The target is a polymerase beta nucleotidyltransferase domain-containing protein from Bacteroidales.

Target sequence: MYGLSDTVITDICSVFRSFPNIDKVLIFGSRAKGTYSEGSDIDLAAVGENITFNQLMDINIQIEDLGLLYKVDVVDYNKNVGTPIGEHIDRVGLLFYEKQ

Starting antibody Fv, numbered sequentially along its heavy (H:) and light (L:) chains: VH: QVQLVESGAEVKKPGSSVKVSCKASGGTFNKGVISWVRQAPGRGLEWMGRFVPKFDIANYAQNFPGRVTITADKSTSTVYMELRSLTSDDTAVYYCARTELETPRQVWGQGTMVTVSS VL: AIRMTQSPSTLSASVGDRVTITCRASQTVYKRLAWYQQKPGKAPKLLIYDASKLQSGVPSRFSGSGSGTEFTLTISSLQPDDFATYYCQQHVGGEDYTFGQGTRLEIK

The predicted pose of the binder on its target:
């Protein structure tokens, strides 16, 4: 799915599962558009209440600690609503993770 | 062509809630964003929030803390806006508007008058 | 929230006049600004998006300009159908999509 193995998806989702204020995660960029190559980045937007800068940094560090062969970037969806990147996420984004 | 039809006018007592519906016909429901905008009589436009059907995500204006809930029923292509704890200051016409995700096309509902009085 | 201030609040003009309405933002909105027209008893109508792009079906006498914090809507030759109230709206940056307070354009 998105050119990623079930193991990669499961490992990334397990990081988000440990943050109860994150309700959804959207995937965007080339993997959402279907234009990816094998080495393409994993671009994610976290949707949640009161995501702090420190929490976002913690999420990125925990994903990096998974030791994946991909660069994973996680942004705050709500802080990007109405920006060009937020409109891009709305246009091309797909649901990657949903709490429960 | 997308068209938006809102529910009928309502008269409400202070302290109650109102739920206005906005049914989209035509087009693909998931390829647009539904916004809610209200206008008190003789006053300007006030943005209330938006709903993204594709993701089931709502964003709300800060002027309505905890009072607004926007939901949808995808099977009927209908978006709902519920405003709780009504006061006379909430007397207004409530509009829904849909903006397409891929193009700048925008359509508006006809407006729903909500009157809050004793 | 980003405050949007329109000027003037009311404008009187005659058919054929060139009319300019200004919208100022309390912080940069880049080009993320729309202009709307509203007639009494009707829903607003989108005229201009992204500061200067004309919506389909809108007469070419309408134009928009600006970026950052200062924007203008111009009607080059006012027609009878143009007497209405005009609103700017910003849609930038993780906050409310606030409207200006409106400019009522009246026949002189």
């Amino acid at each position: 799915m998105y050119g990623l193995s079930d193991t990669v998806i499961t490992d990334i989702c397990s990081v988000f599962r440990s943050f109860p204020n994150i309700d959804k995660v959207l995937i965007f960029g080339s993997r959402a558009k279907g234009t990816y190559s094998e080495g393409s980045d994993i671009d994610l937007a976290a949707v949640g209440e009161n995501i702090t800068f420190n929490q976002l940094m913690d999420i990125n560090i925990q994903i990096e600690d998974l030791g994946l062969l991909y660069k994973v970037d996680v942004v705050d969806y709500n802080k990007n609503v109405g920006t060009p990147i937020g409109e891009h996420i709305d246009r091309v984004g797909l649901l990657f993770y949903e709490k429960q | 062509q997308v068209q938006l039809v809102e529910s009928g006018a309502e008269v409400k007592k202070p302290g109650s809630s109102v739920k206005v519906s906005c049914k989209a016909s035509g087009g693909t429901f998931n390829k647009g964003v539904i916004s809610w905008v209200r206008q008190a009589p003789g006053r300007g436009l006030e943005w209330m929030g938006r709903f993204v059907p594709k993701f089931d995500i709502a964003n709300y204006a800060q002027n309505f803390p905890g009072r607004v809930t926007i939901t949808a029923d995808k099977s009927t292509s209908t978006v709902y806006m519920e405003l709780r704890s009504l006061t006379s200051d909430d007397t207004a016409v409530y509009y829904c508007a849909r903006t397409e995700l891929e193009t700048p096309r925008q359509v508006w509902g006809q407006g729903t008058m909500v009157t809050v009085s004793s | 929230a980003i405050r949007m201030t329109q000027s003037p609040s009311t404008l009187s003009a005659s058919v054929g006049d060139r009319v300019t309405i200004t919208c100022r933002a309390s912080q940069t909105v880049y080009k993320r600004l729309a202009w709307y027209q509203q007639k009494p008893g009707k829903a607003p109508k989108l005229l201009i998006y992204d500061a200067s792009k004309l919506q389909s079906g809108v007469p070419s006498r309408f134009s928009g300009s600006g970026s950052g914090t200062e924007f203008t809507l111009t009607i080059s030759s006012l027609q009878p159908d143009d007497f209405a109230t005009y609103y700017c709206q910003q849609h930038v940056g993780g906050e409310d999509y606030t409207f200006g307070q409106g400019t009522r354009l009246e026949i002189k």

All structures and binding effects here come from computation, not from measurement.

The first mutant is H:p.Lys54Asp/H:p.Asn59Leu, both in CDR-H2. H:Lys54 hydrogen-bonds to the backbone of Asp90, Arg91 and Gly93, and H:Asn59 to Asn78 (residues without a prefix belong to the target). Predicted affinity is far lower, and the starting design remains the incumbent. No reliable binding mode emerges. Aspartate probably cannot replace lysine as a donor to backbone carbonyls, and leucine has no hydrogen-bonding side chain, but their effects cannot be separated.

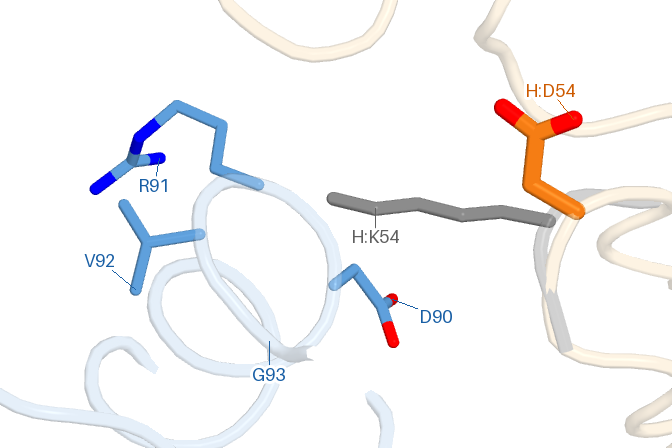
H:p.Lys54Asp overlaid on the earlier pose near Asp90, Arg91 and Gly93, with the old side chain gray, the new one orange and target residues blue. Here and below, any dashes link polar atoms that lie close in one sampled model; the text goes by what most predictions agree on, which may be fewer bonds.

Next comes L:p.Gly93Thr, at a CDR-L3 glycine that just grazes Val81. It is predicted to destabilize the complex severely. The antibody no longer settles into a convincing position, which so faint a contact does little to explain. Perhaps the loop needs glycine's flexibility, or has no room for a branched side chain.

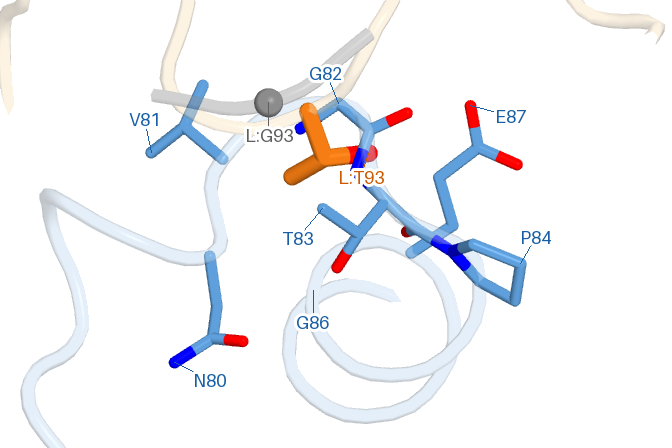
L:p.Gly93Thr overlaid on the earlier pose beside Val81, Gly82 and Thr83.

L:p.Val92Gln changes the neighboring residue, which lies lightly against Val81 and Gly82 in a target loop. This mutant is superior by the score and becomes the incumbent. The glutamine only brushes Val81 and Thr83, so no new bond accounts for the gain. A flexible polar side chain may simply suit this edge of the interface better.

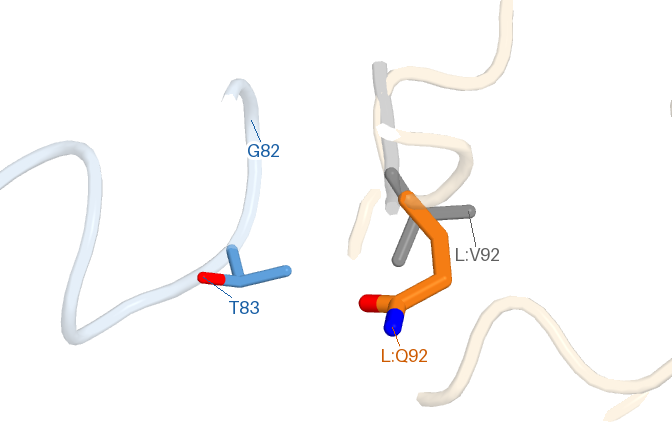
L:p.Val92Gln next to Gly82 and Thr83.

H:p.Phe55Tyr/L:p.Gly94Tyr introduces a tyrosine into each chain. H:Phe55 nestles against Leu26, Asp90, Gly93 and Leu94, while L:Gly94 skims Asn78, Lys79 and Val81. The modelled interaction gets much weaker, and the pair is dropped. With no trustworthy structure to inspect, either could be responsible: one adds a hydroxyl to a partly hydrophobic patch, and the other puts a large ring where there was no side chain.

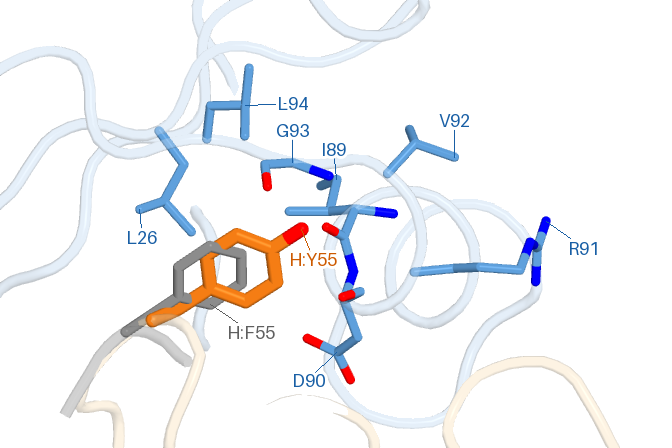
H:p.Phe55Tyr overlaid on the earlier pose among Leu26, Asp90, Gly93 and Leu94.

In CDR-L1, L:p.Arg32Asn replaces an arginine that forms a salt bridge with Glu87, hydrogen-bonds to the Gly82 backbone and rests on Pro84. The mutation is predicted to be very damaging, so the arginine stays. The resulting placement is too uncertain to read. Short, neutral asparagine presumably lacks both the reach and the charge to hold Glu87.

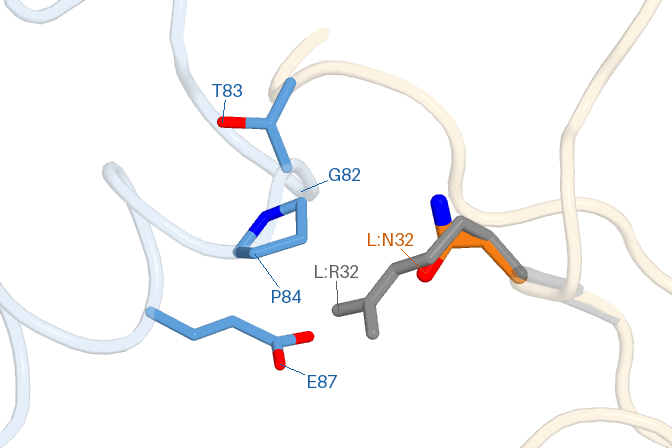
L:p.Arg32Asn overlaid on the earlier pose facing Gly82, Pro84 and Glu87.

H:p.Arg50Tyr alters an arginine in CDR-H2 that pairs with Asp90, hydrogen-bonds to Tyr77 and leans on Val81. By the score, this mutant is far inferior to the incumbent. It yields no dependable pose. Tyrosine can pack and donate a hydrogen bond, but it cannot balance the charge of Asp90, and its rigid ring may fit poorly.

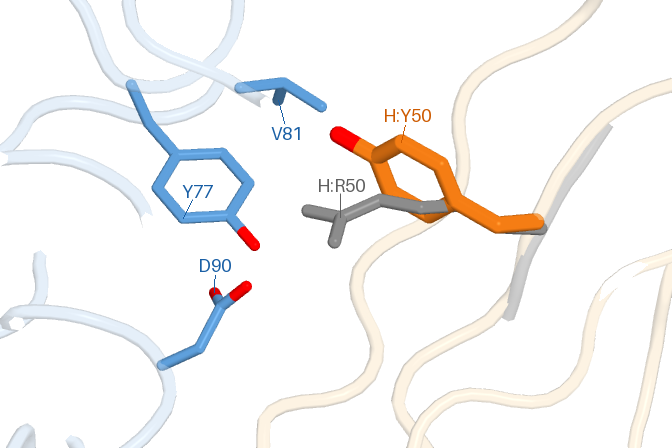
H:p.Arg50Tyr overlaid on the earlier pose near Tyr77, Val81 and Asp90.

H:p.Asn59Ser shortens the side chain that hydrogen-bonds to Asn78. Predicted affinity is lower, and asparagine is retained. Serine makes only glancing contact with Asn78 and Val81, and the hydrogen bond is gone. Being polar seems insufficient here, since the side chain must also reach its partner.

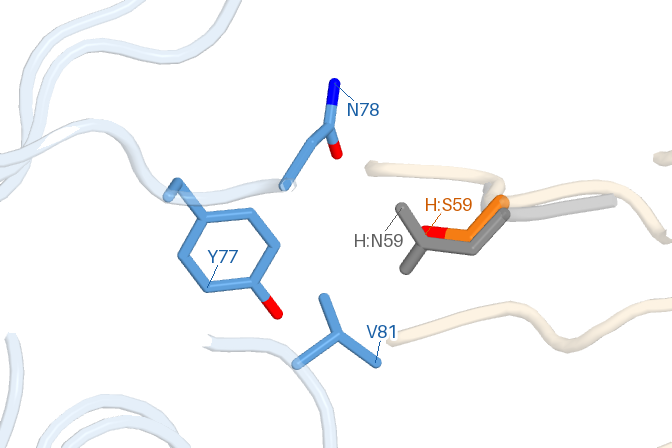
H:p.Asn59Ser beside Tyr77, Asn78 and Val81.

L:p.Arg32Lys keeps a positive charge on the residue that engages Gly82, Pro84 and Glu87. The modelled interaction gets weaker and the incumbent stands, though the loss is smaller than with asparagine. Lysine preserves the salt bridge and lies against Glu87, and elsewhere H:Ile57 picks up Leu26, but the Gly82 bond and Pro84 packing disappear. Charge apparently does part of the job, with arginine's broad guanidinium group supplying the rest.

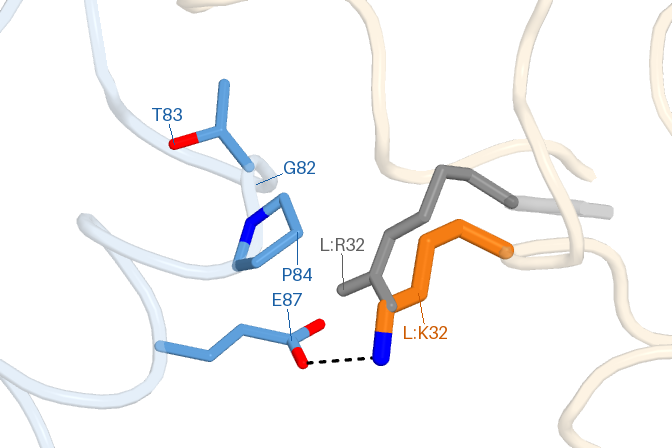
L:p.Arg32Lys with Gly82, Pro84 and Glu87.

L:p.Glu95Asp trims a CDR-L3 residue that has no persistent contact with the target. The mutation is predicted to be tolerated, with essentially no change, and is not adopted. Aspartate finds no lasting partner either, as one might expect when the charge is conserved and the side chain is unengaged.

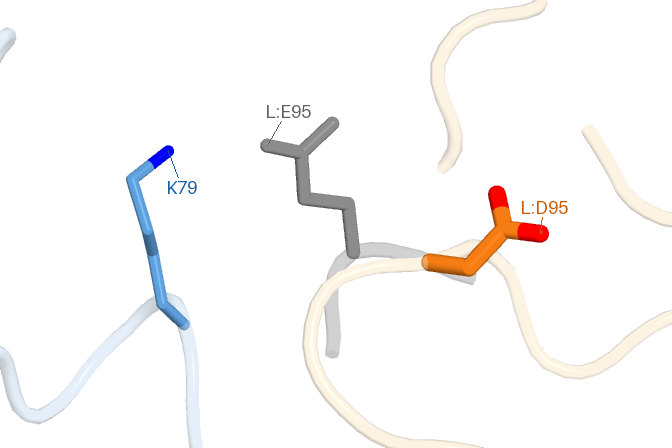
L:p.Glu95Asp in the vicinity of Lys79.

H:p.Glu102Leu/L:p.Tyr97Gln changes both CDR3 loops. H:Glu102 lies against Arg91, and L:Tyr97 covers Val81 and Gly82 while hydrogen-bonding to the Gly82 backbone. Together they are predicted to destabilize the complex greatly, and both are discarded. The model cannot place this antibody with confidence. Losing an acid near Arg91 could matter, as could losing a hydrophobic surface over Val81, but neither is tested alone.

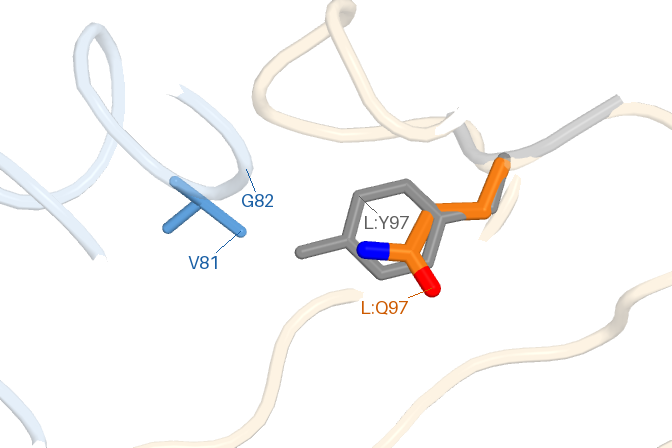
L:p.Tyr97Gln overlaid on the earlier pose at Val81 and Gly82.

L:p.Tyr97Phe removes just the hydroxyl from that same ring over Val81 and Gly82. This is predicted to be advantageous, and the mutant takes over as incumbent. Phenylalanine keeps the packing and gives up the hydrogen bond to Gly82. That bond was evidently dispensable, perhaps because it did not repay the cost of taking the hydroxyl out of water.

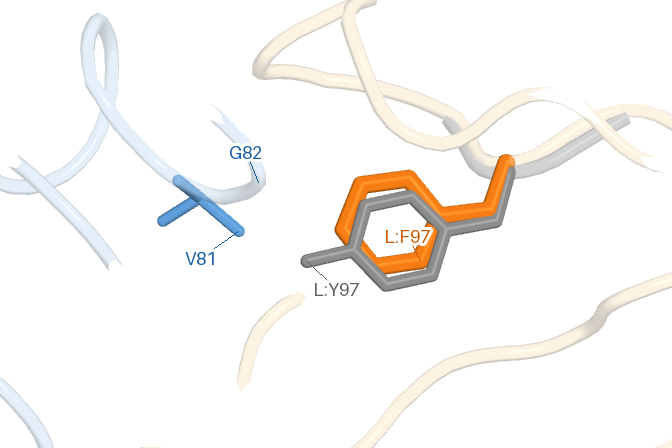
L:p.Tyr97Phe against Val81 and Gly82.

In CDR-H3, H:p.Leu101Lys puts a charge in place of a leucine that sits against Asp90. Predicted affinity is much lower, so leucine is kept. No well-defined complex is found. Although lysine beside aspartate looks attractive, Asp90 already pairs with H:Arg50, and Arg91 is close by. Another positive charge may be repelled here, or costly to bury.

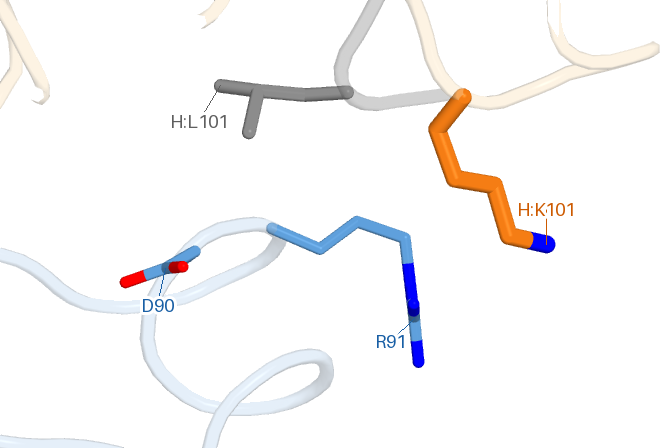
H:p.Leu101Lys overlaid on the earlier pose next to Asp90 and Arg91.

L:p.His91Lys replaces a CDR-L3 histidine that hydrogen-bonds to Glu87 and the Gly82 backbone. The mutant is about level by the score, leaving the incumbent in place. Lysine loses those bonds and only skirts Val81, Gly82, Thr83 and Glu87. The contacts do not explain why this costs so little, though a positive charge near Glu87 may compensate.

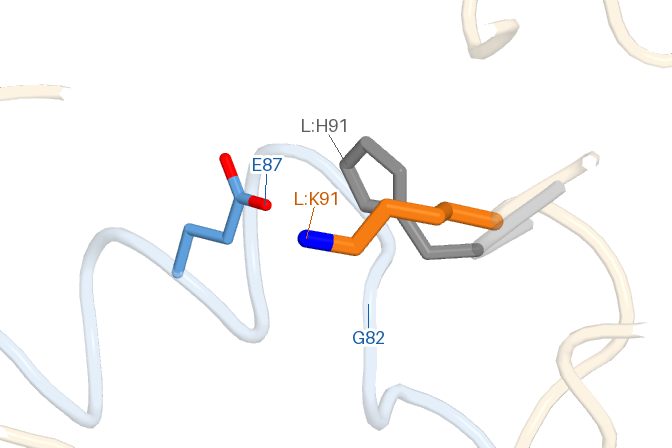
L:p.His91Lys near Gly82 and Glu87.

L:p.Gly94Pro stiffens CDR-L3 where the glycine passes lightly over Asn78, Lys79 and Val81. The modelled interaction gets far weaker, and the glycine stays. Proline does pack against Lys79, and H:Phe55 gains contact with Ile89, so added contacts are no guarantee of improvement. The loop may need a backbone shape that glycine permits, which would also fit the result of the mutant carrying tyrosine here.

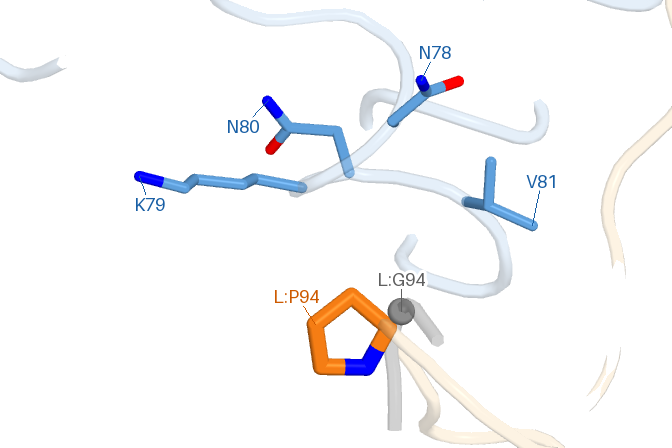
L:p.Gly94Pro alongside Asn78, Lys79 and Val81.

L:p.Arg32Asn/L:p.His91Lys combines earlier mutations, at positions that each bond to Glu87 and the Gly82 backbone. It is inferior by the score and is set aside. L:Asn32 merely grazes Gly82, Thr83 and Pro84, while L:Lys91 now forms the salt bridge to Glu87, and L:Asp50 sits unfavorably close to that same acid. The loss is milder than for L:p.Arg32Asn alone, suggesting that lysine partly stands in for the missing charge, although the incumbent has also changed since then.

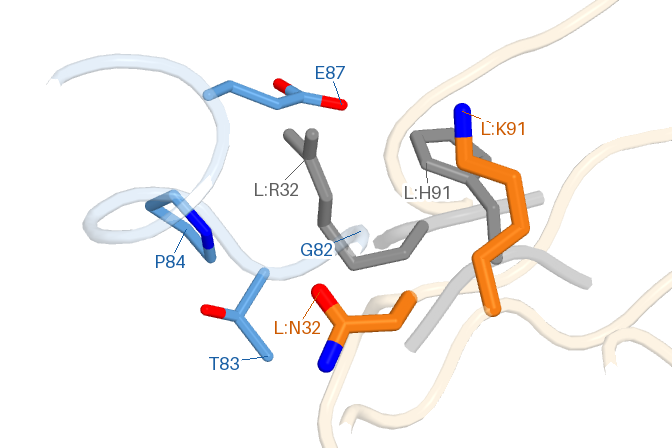
L:p.Arg32Asn/L:p.His91Lys around Gly82, Pro84 and Glu87.

H:p.Pro104Lys/L:p.Phe97Ile changes a CDR-H3 proline with no stable target contact, along with the ring covering Val81 and Gly82. The pair is predicted to stabilize the complex and becomes the incumbent. H:Lys104 forms a salt bridge with Glu87, while L:Ile97 keeps only a light touch on Val81. Elsewhere, H:Phe55 trades Leu94 for Ile89 and gains a backbone hydrogen bond with Lys24, L:Glu95 bonds backbone to backbone with Asn78, and L:His91 loses its bond to Glu87. The new salt bridge is a plausible contributor, but neither mutation can be credited separately.

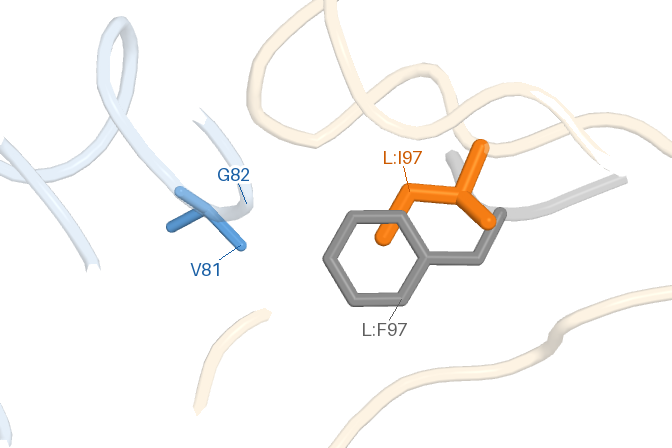
L:p.Phe97Ile beside Val81 and Gly82.

That mutant is the best overall, far superior by the score to the starting design and with a confidently predicted interface. It carries H:p.Pro104Lys/L:p.Val92Gln/L:p.Tyr97Ile, position L:97 having passed through phenylalanine.

Final sequence: VH: QVQLVESGAEVKKPGSSVKVSCKASGGTFNKGVISWVRQAPGRGLEWMGRFVPKFDIANYAQNFPGRVTITADKSTSTVYMELRSLTSDDTAVYYCARTELETKRQVWGQGTMVTVSS VL: AIRMTQSPSTLSASVGDRVTITCRASQTVYKRLAWYQQKPGKAPKLLIYDASKLQSGVPSRFSGSGSGTEFTLTISSLQPDDFATYYCQQHQGGEDITFGQGTRLEIK

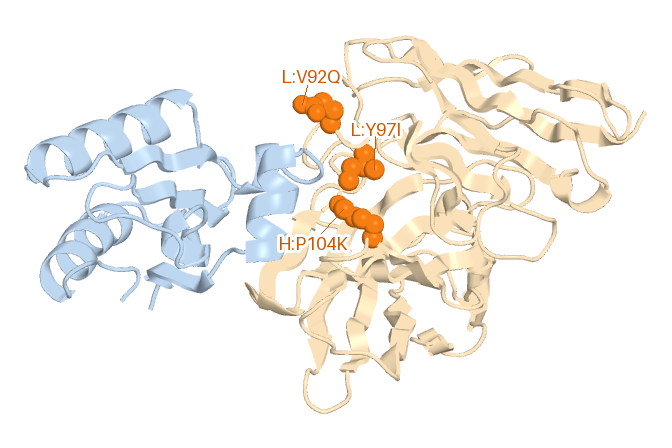
The whole final complex, with the target pale blue, the antibody pale orange and side chains that differ from the start as orange spheres.

For this target, the predictions favor positive partners for the helical acids Glu87 and Asp90. Arginine at H:50 serves Asp90 while reaching Tyr77 and Val81. Arginine at L:32 serves Glu87 along with Gly82 and Pro84, and the best design adds lysine at H:104. Placement matters, since Asp90 is better flanked by leucine than lysine at H:101.

The best design also keeps lysine at H:54 for the backbone around Arg91, glutamate at H:102 against Arg91, and hydrophobic H:Phe55 and H:Ile57 over the strand residues Leu26 and Val47, though none of these was varied alone. At H:59, asparagine is favored for its reach to Asn78. Near Val81, the predictions prefer glutamine to valine at L:92 and a nonpolar side chain at L:97, with some latitude at L:91 and L:95. They argue against removing the charge at H:50 or L:32, and against replacing the glycines at L:93 and L:94 with bulky or rigid residues.